Student: The target is the protein component of ribonuclease P from Candidatus Kryptonia: MSDKRFGLSKKEIIKKSAEITQIIKNSNSVAGNLIKIYFRFGPARDVVSRVAFAVSRKVKKAVLRNRAKRLLREVYRLNKHRLIDLLSLRNMAIDMVLIFIGEAEMLKRLKYADFESDFLPLIEKILKYNE

The starting binder is a nanobody: QVKLEESGGGLVQAGGSLRLSCAASGRISSINVFGWFRQTPGKERELVAAIFLRYDDTHYADSVKGRFTISRDNAKSTVYLQMNSLKPEDTAVYYCAAADLPLGQRYWGPGTQVTVSS

Predicted starting complex, target first:
């Protein structure tokens, strides 16, 4: 199985803080228990989905912030294909900011599966939003 | 480079069933997703269902969930839409669509009419 579809290239990452702020300010959002996603749709483009990862200011310790970012990157990376394929069929693109909003103390116990369970329903809400 | 051709449309009584087929030909190896859209006069085409070829996974509009089933054959050259418990509001032209992720190209069939009478 080709792992290229699970890659996360530089072109897919929103790096500029001004751009991240613009998305948060001017976008709709959905939230679960662990993850909040700000998102906006746009016209079709080569890179269908662009993403930034952030962590709530409530999480102070660097090791926990890094763990949260890693789990956010992993859950997006492994589950982005459904989003990308459906948006391609609908001739659309998306920018997203994924934010960990859970309790800092939980991060030591939280696993990928916890993030996936929270993330997948949010993607379903996003895919149906413009309907 | 990709041709899509629908069949199976027609007139059916409310509560009835129809099965639409979409035959794909040409350069189909790069297609990642197929879908069915429908359109009533004066409205934009709306997505009804999608099937993701890289994973055995599907997506449905809320209005058809539980009534319609999208599927494909093993050769991935034909996609089906089984439409059960049809309602008059399902009356529309149904279009098969496909997307080629690397190029961002979207392909359409010519459409097939489905009419559901009361």
């Amino acid at each position: 199985m080709s792992d290229k579809r699970f890659g996360l290239s530089k072109k897919e990452i929103i790096k500029k803080s001004a751009e991240i702020t613009q998305i948060i300010k001017n976008s709709n959002s959905v939230a679960g228990n662990l993850i909040k996603i700000y998102f906006r749709f746009g016209p079709a483009r080569d890179v269908v989905s662009r993403v930034a990862f952030a962590v709530s200011r409530k999480v102070k310790k660097a090791v926990l912030r890094n763990r949260a970012k890693r789990l956010l990157r992993e859950v997006y990376r492994l589950n982005k294909h459904r989003l990308i394929d459906l948006l391609s069929l609908r001739n659309m693109a998306i920018d997203m900011v994924l934010i960990f909003i859970g309790e800092a103390e939980m991060l030591k116990r939280l696993k990928y599966a916890d993030f996936e369970s929270d993330f997948l329903p949010l993607i379903e809400k996003i895919l149906k939003y413009n309907e | 480079q990709v041709k899509l051709e629908e069949s199976g449309g027609g007139l059916v009584q409310a509560g009835g069933s129809l099965r639409l087929s979409c035959a794909a030909s040409g350069r189909i190896s790069s297609i990642n997703v197929f879908g069915w859209f429908r359109q009533t006069p004066g409205k934009e085409r709306e997505l009804v269902a999608a099937i993701f070829l890289r994973y055995d996974d599907t997506h449905y509009a809320d209005s058809v969930k539980g009534r319609f089933t999208i599927s494909r054959d093993n050769a991935k050259s034909t996609v089906y839409l089984q439409m059960n418990s049809l309602k008059p509001e399902d009356t529309a032209v149904y279009y098969c669509a496909a997307a080629d992720l690397p190029l961002g190209q979207r392909y359409w069939g010519p459409g097939t009419q489905v009419t559901v009478s009361s």

Where does it sit?

Tutor: Mainly on a target helix carrying H81, R82, D85, L86 and L89, with R5, F6 and K128 nearby. All three of the binder's CDR loops take part, as does some framework. Numbering runs sequentially along each chain rather than by an antibody scheme. Both the structures and the effects on binding are computed, not measured. Each candidate is compared with the reference, the best design so far.

Student: What does the substitution R106D do?

Tutor: R106, in the binder's CDR3, lies against target L89 and N91 and hydrogen-bonds to the L89 backbone. Aspartate here is predicted to be very harmful. The candidate has no reliable placement on the target. A short, negative side chain probably cannot replace arginine's reach or its ability to donate a hydrogen bond.

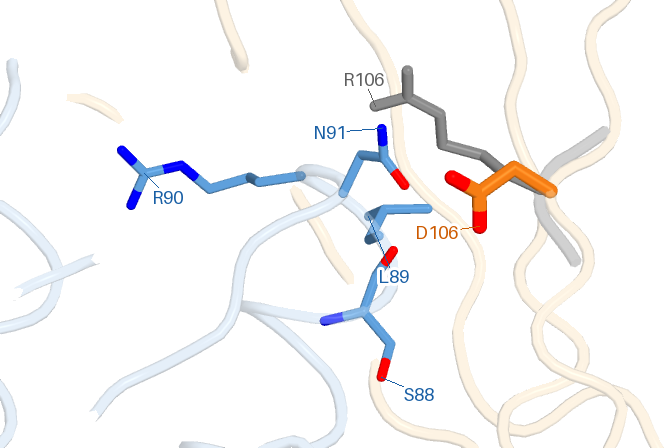
R106D overlaid on the reference pose, with the old side chain gray, the new one orange, and target S88, L89, R90 and N91 blue. Dashes in these pictures mark polar contacts in a single prediction; the description keeps to bonds found in a majority of the models.

Student: What about D57Q?

Tutor: D57, in CDR2, forms a salt bridge with target R82. The candidate is expected to be a weaker binder. Glutamine still hydrogen-bonds to R82, and binder L101 gains contact with target D85, but the charge pairing is gone. The longer side chain may also fit less comfortably beside R82.

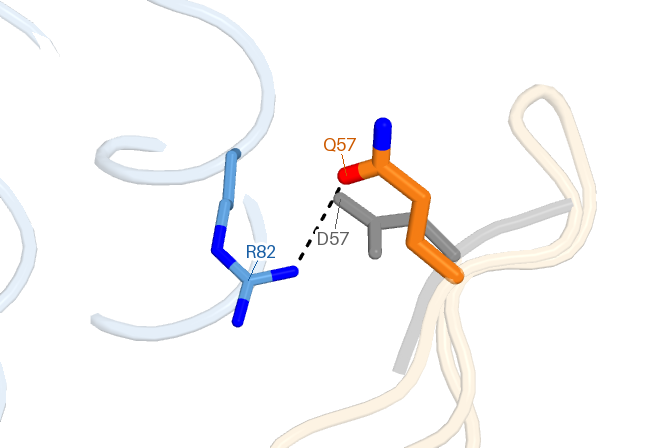
D57Q beside target R82.

Student: How does R106H fare?

Tutor: It replaces the arginine that meets target L89 and N91, and is predicted to be harmless, with no gain. Histidine keeps the L89 contact and backbone hydrogen bond but loses N91. Elsewhere, binder N32 and Y55 gain hydrogen bonds while A99 leaves target L89. Set beside aspartate, this suggests that engaging L89 matters more than having arginine itself. The starting design remains the reference.

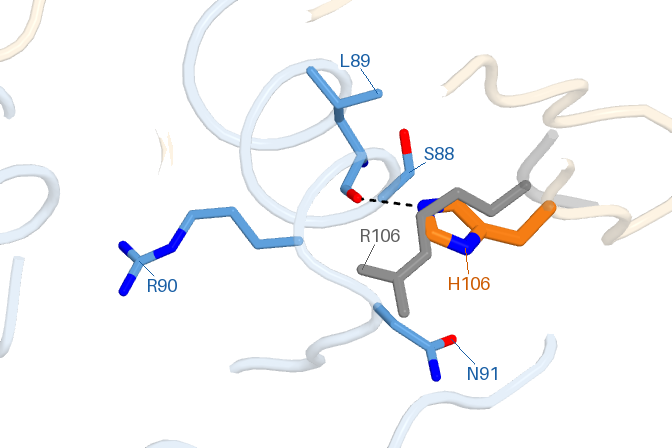
R106H with target S88, L89, R90 and N91.

Student: And V33I?

Tutor: V33, in CDR1, rests on target D85 and L89. Isoleucine is predicted to stabilize the complex, and this candidate becomes the reference. I33 keeps both contacts and also reaches L86, while binder Y55 gains a hydrogen bond to target D85. The extra carbon plausibly fills a small hydrophobic gap beside the two leucines.

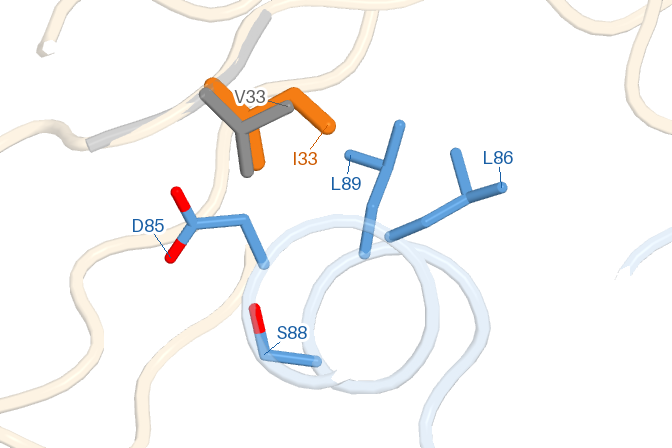
V33I with target D85, L86, S88 and L89.

Student: What happens when D57S is added?

Tutor: The aspartate still has its salt bridge to target R82 in the reference. Serine is predicted to be helpful, so the reference now carries V33I+D57S. S57 only grazes R82. Binder F37, R54 and Y55 gain packing against target R90, H81 and F6, respectively. Meanwhile binder L47 loses contact with R90, Y55 loses its hydrogen bond to D85, and the T58 backbone loses its bond to R82.

Glutamine and serine both remove the charge, so charge alone cannot explain their opposite outcomes. A small residue may let the loop settle better, although glutamine was assessed without V33I.

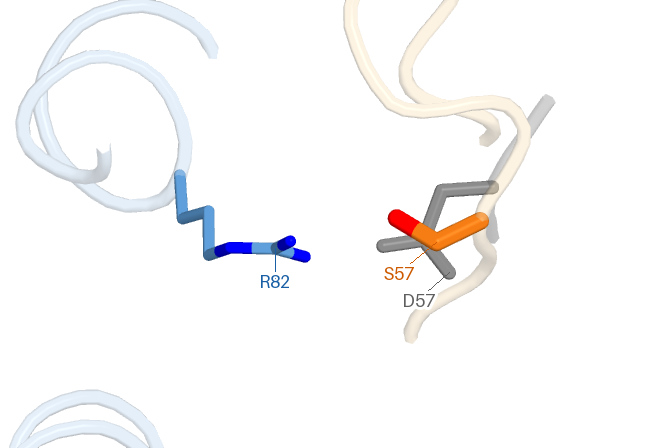
D57S next to target R82.

Student: What does H59K change?

Tutor: In the reference, this CDR2 histidine touches target L86, L127, K128 and E131, and hydrogen-bonds to E124 and E131. Lysine is predicted to destabilize the complex. It keeps L86 and L127 and forms a salt bridge with E124, but loses K128 and E131. Binder D62 also stops packing against K128, while R54 and Y55 gain hydrogen bonds to the target backbone. The ring, with two polar nitrogens, seems to suit this spot between helices better than a flexible chain with one charged tip.

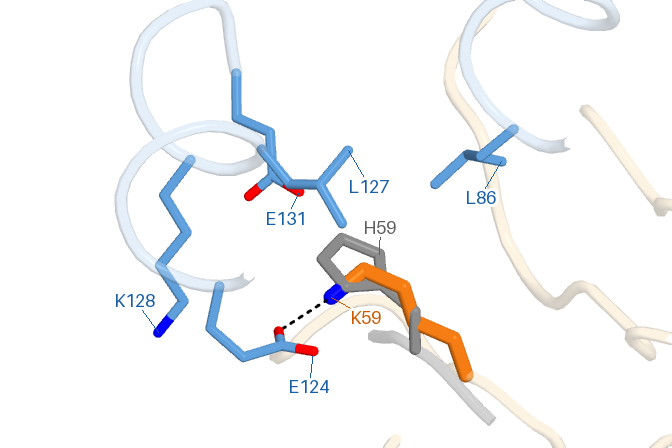
H59K among target L86, E124, L127, K128 and E131.

Student: How about Y55D?

Tutor: Y55, in CDR2, lies against target F6, N79, H81 and R82 and hydrogen-bonds to the backbones of L78 and H81. The substitution is predicted to be neutral and is not kept. D55 has no lasting contact with the target. Other contacts shift both ways: binder T58 regains its backbone bond to target R82, for instance, while binder H59 loses its bond to E124. The contacts do not really explain why losing the ring costs so little.

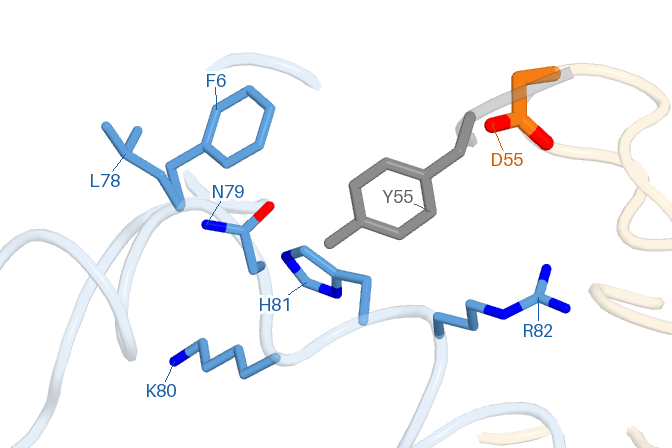
Y55D with target F6, L78, N79, H81 and R82.

Student: What is the prediction for A99Y?

Tutor: A99, in CDR3, sits against target L89. With tyrosine, the nanobody is expected to be a much weaker binder. It adopts a different pose, in which Y99 touches target N33 and M106. The likely reason is that the original interface has room for a methyl group here but not for an aromatic ring.

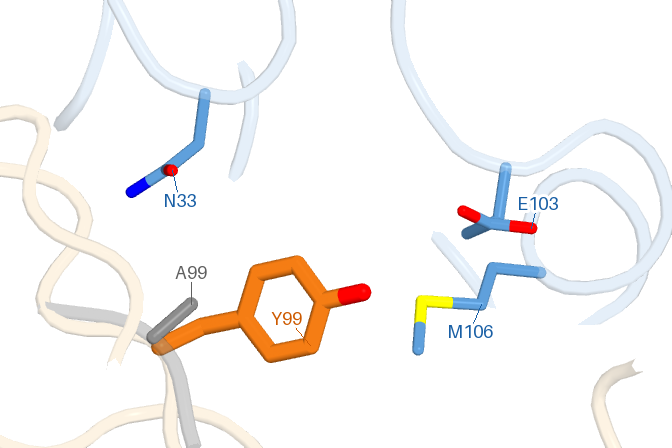
A99Y with target N33, E103 and M106, the reference binder overlaid on the candidate's pose.

Student: And N32A?

Tutor: N32, in CDR1, makes only glancing contact with target D85. Alanine is predicted to be harmless, and the reference stays as it is. A32 brushes D85 just as lightly, so the amide apparently contributes little.

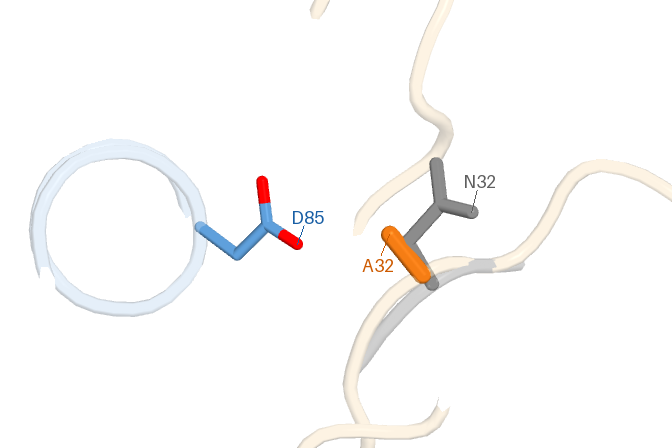
N32A near target D85.

Student: What does G35S do?

Tutor: G35, also in CDR1, is just within reach of target L89. Serine is predicted to destabilize the complex severely. No dependable pose emerges, so there are no new contacts to interpret. Glycine has no side chain, and one inference is that it leaves space that L89 or neighboring binder residues need.

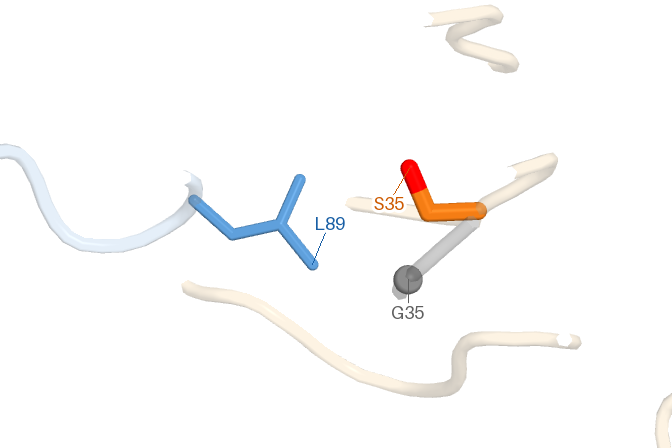
G35S beside target L89.

Student: What about L101S?

Tutor: L101, in CDR3, leans on target D85 and S88. The candidate is expected to bind about as well as the reference and is not carried forward. Serine makes no persistent target contact. Leucine's partners here are polar, so its packing probably offers little hydrophobic benefit.

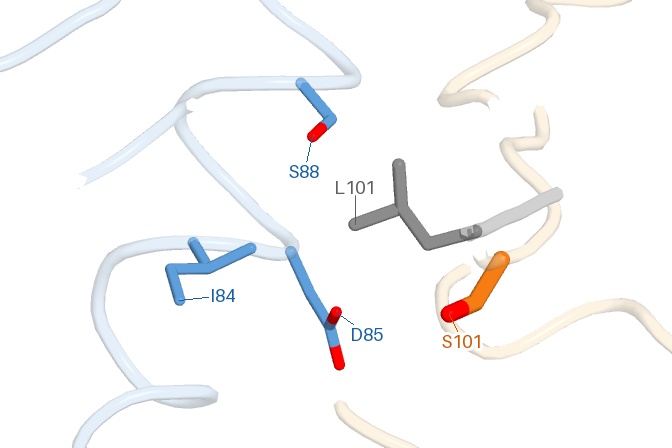
L101S with target I84, D85 and S88.

Student: How does I33W compare with the reference?

Tutor: Binder I33 nestles against target D85, L86 and L89. Tryptophan is predicted to be very harmful. The pose changes, and W33 retains only L89. Across valine, isoleucine and tryptophan, the pattern suggests a space of limited size, which takes one more carbon but not a double ring.

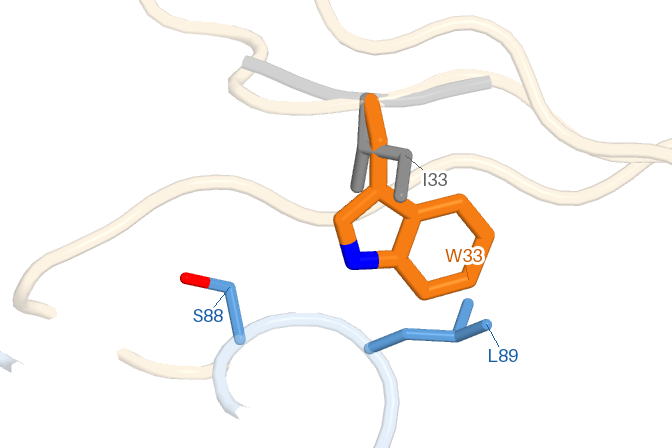
I33W with target S88 and L89, the reference binder overlaid on the candidate's pose.

Student: And L101D?

Tutor: This again replaces the leucine that contacts target D85 and S88. It is predicted to be harmless but brings no advantage, so leucine stays. Like serine, aspartate does not hold on to the target. It may face solvent, which would explain why a negative charge is tolerated near D85.

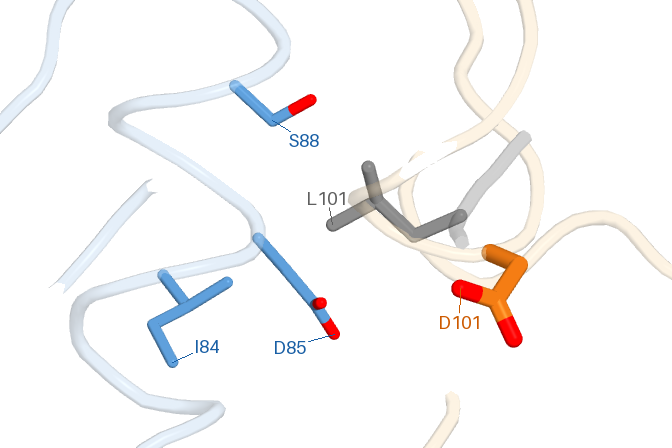
L101D with target I84, D85 and S88.

Student: What happens with R54K?

Tutor: R54, in CDR2, lies against target H81, hydrogen-bonds to it, and forms a salt bridge with D85. Predicted binding is essentially unchanged, and the reference keeps arginine. Lysine touches H81 and target R5, close to the latter's positive charge, and makes neither the hydrogen bond nor the salt bridge. Those polar links therefore seem dispensable.

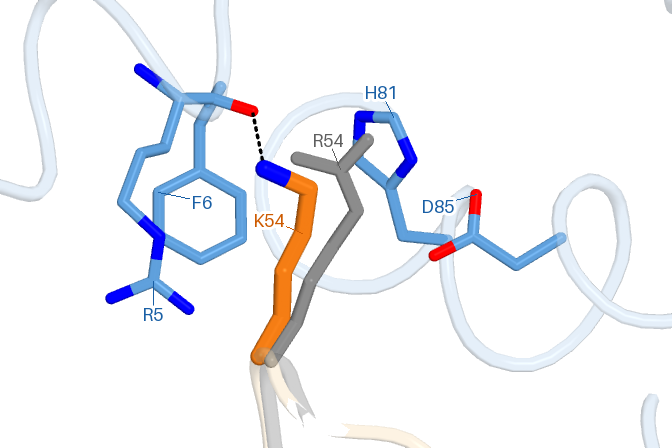
R54K with target R5, F6, H81 and D85.

Student: What about Y55F?

Tutor: The tyrosine contacts target F6, N79, H81 and R82, with hydrogen bonds to the L78 and H81 backbones. Removing its hydroxyl is predicted to be neither helpful nor harmful. Phenylalanine keeps only the packing against H81 and R82. Together with Y55D, this suggests that the position contributes less than its contacts imply.

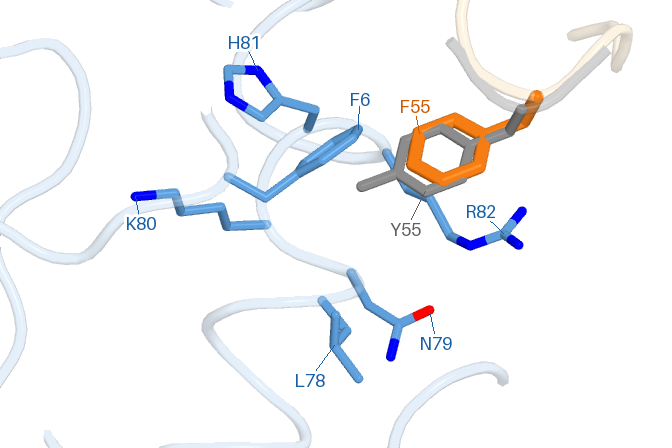
Y55F with target F6, L78, N79, H81 and R82.

Student: Which design is best overall?

Tutor: V33I+D57S, which is expected to be a much stronger binder than the starting nanobody. Its interface is predicted with confidence, and its sequence is: QVKLEESGGGLVQAGGSLRLSCAASGRISSINIFGWFRQTPGKERELVAAIFLRYDSTHYADSVKGRFTISRDNAKSTVYLQMNSLKPEDTAVYYCAAADLPLGQRYWGPGTQVTVSS

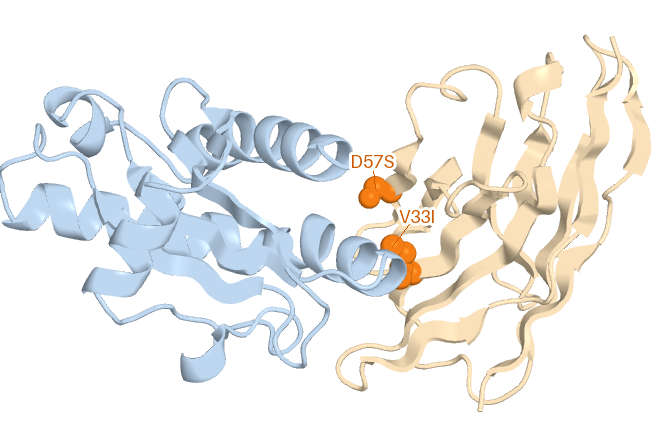
The whole complex, with the target pale blue, the binder pale orange, and the side chains of V33I+D57S as orange spheres.

Student: What does this target want from a binder?

Tutor: The predictions favor a close-fitting, largely hydrophobic surface over target L86 and L89. Binder I33 supplies a medium-sized aliphatic side chain there. F37, L47 and F52 also cover this patch, though no candidate probes them. The predictions also favor histidine at binder position 59, reaching target E124 and E131, and a small serine at 57. Position 106 accepts arginine or histidine, both able to engage L89. Positions 32, 54, 55 and 101 tolerate the substitutions tried, even where contacts disappear.

What they advise against most strongly is excess bulk around target L89, as in I33W, G35S and A99Y, and aspartate at binder position 106. Glutamine at 57 and lysine at 59 carry smaller but clear predicted costs.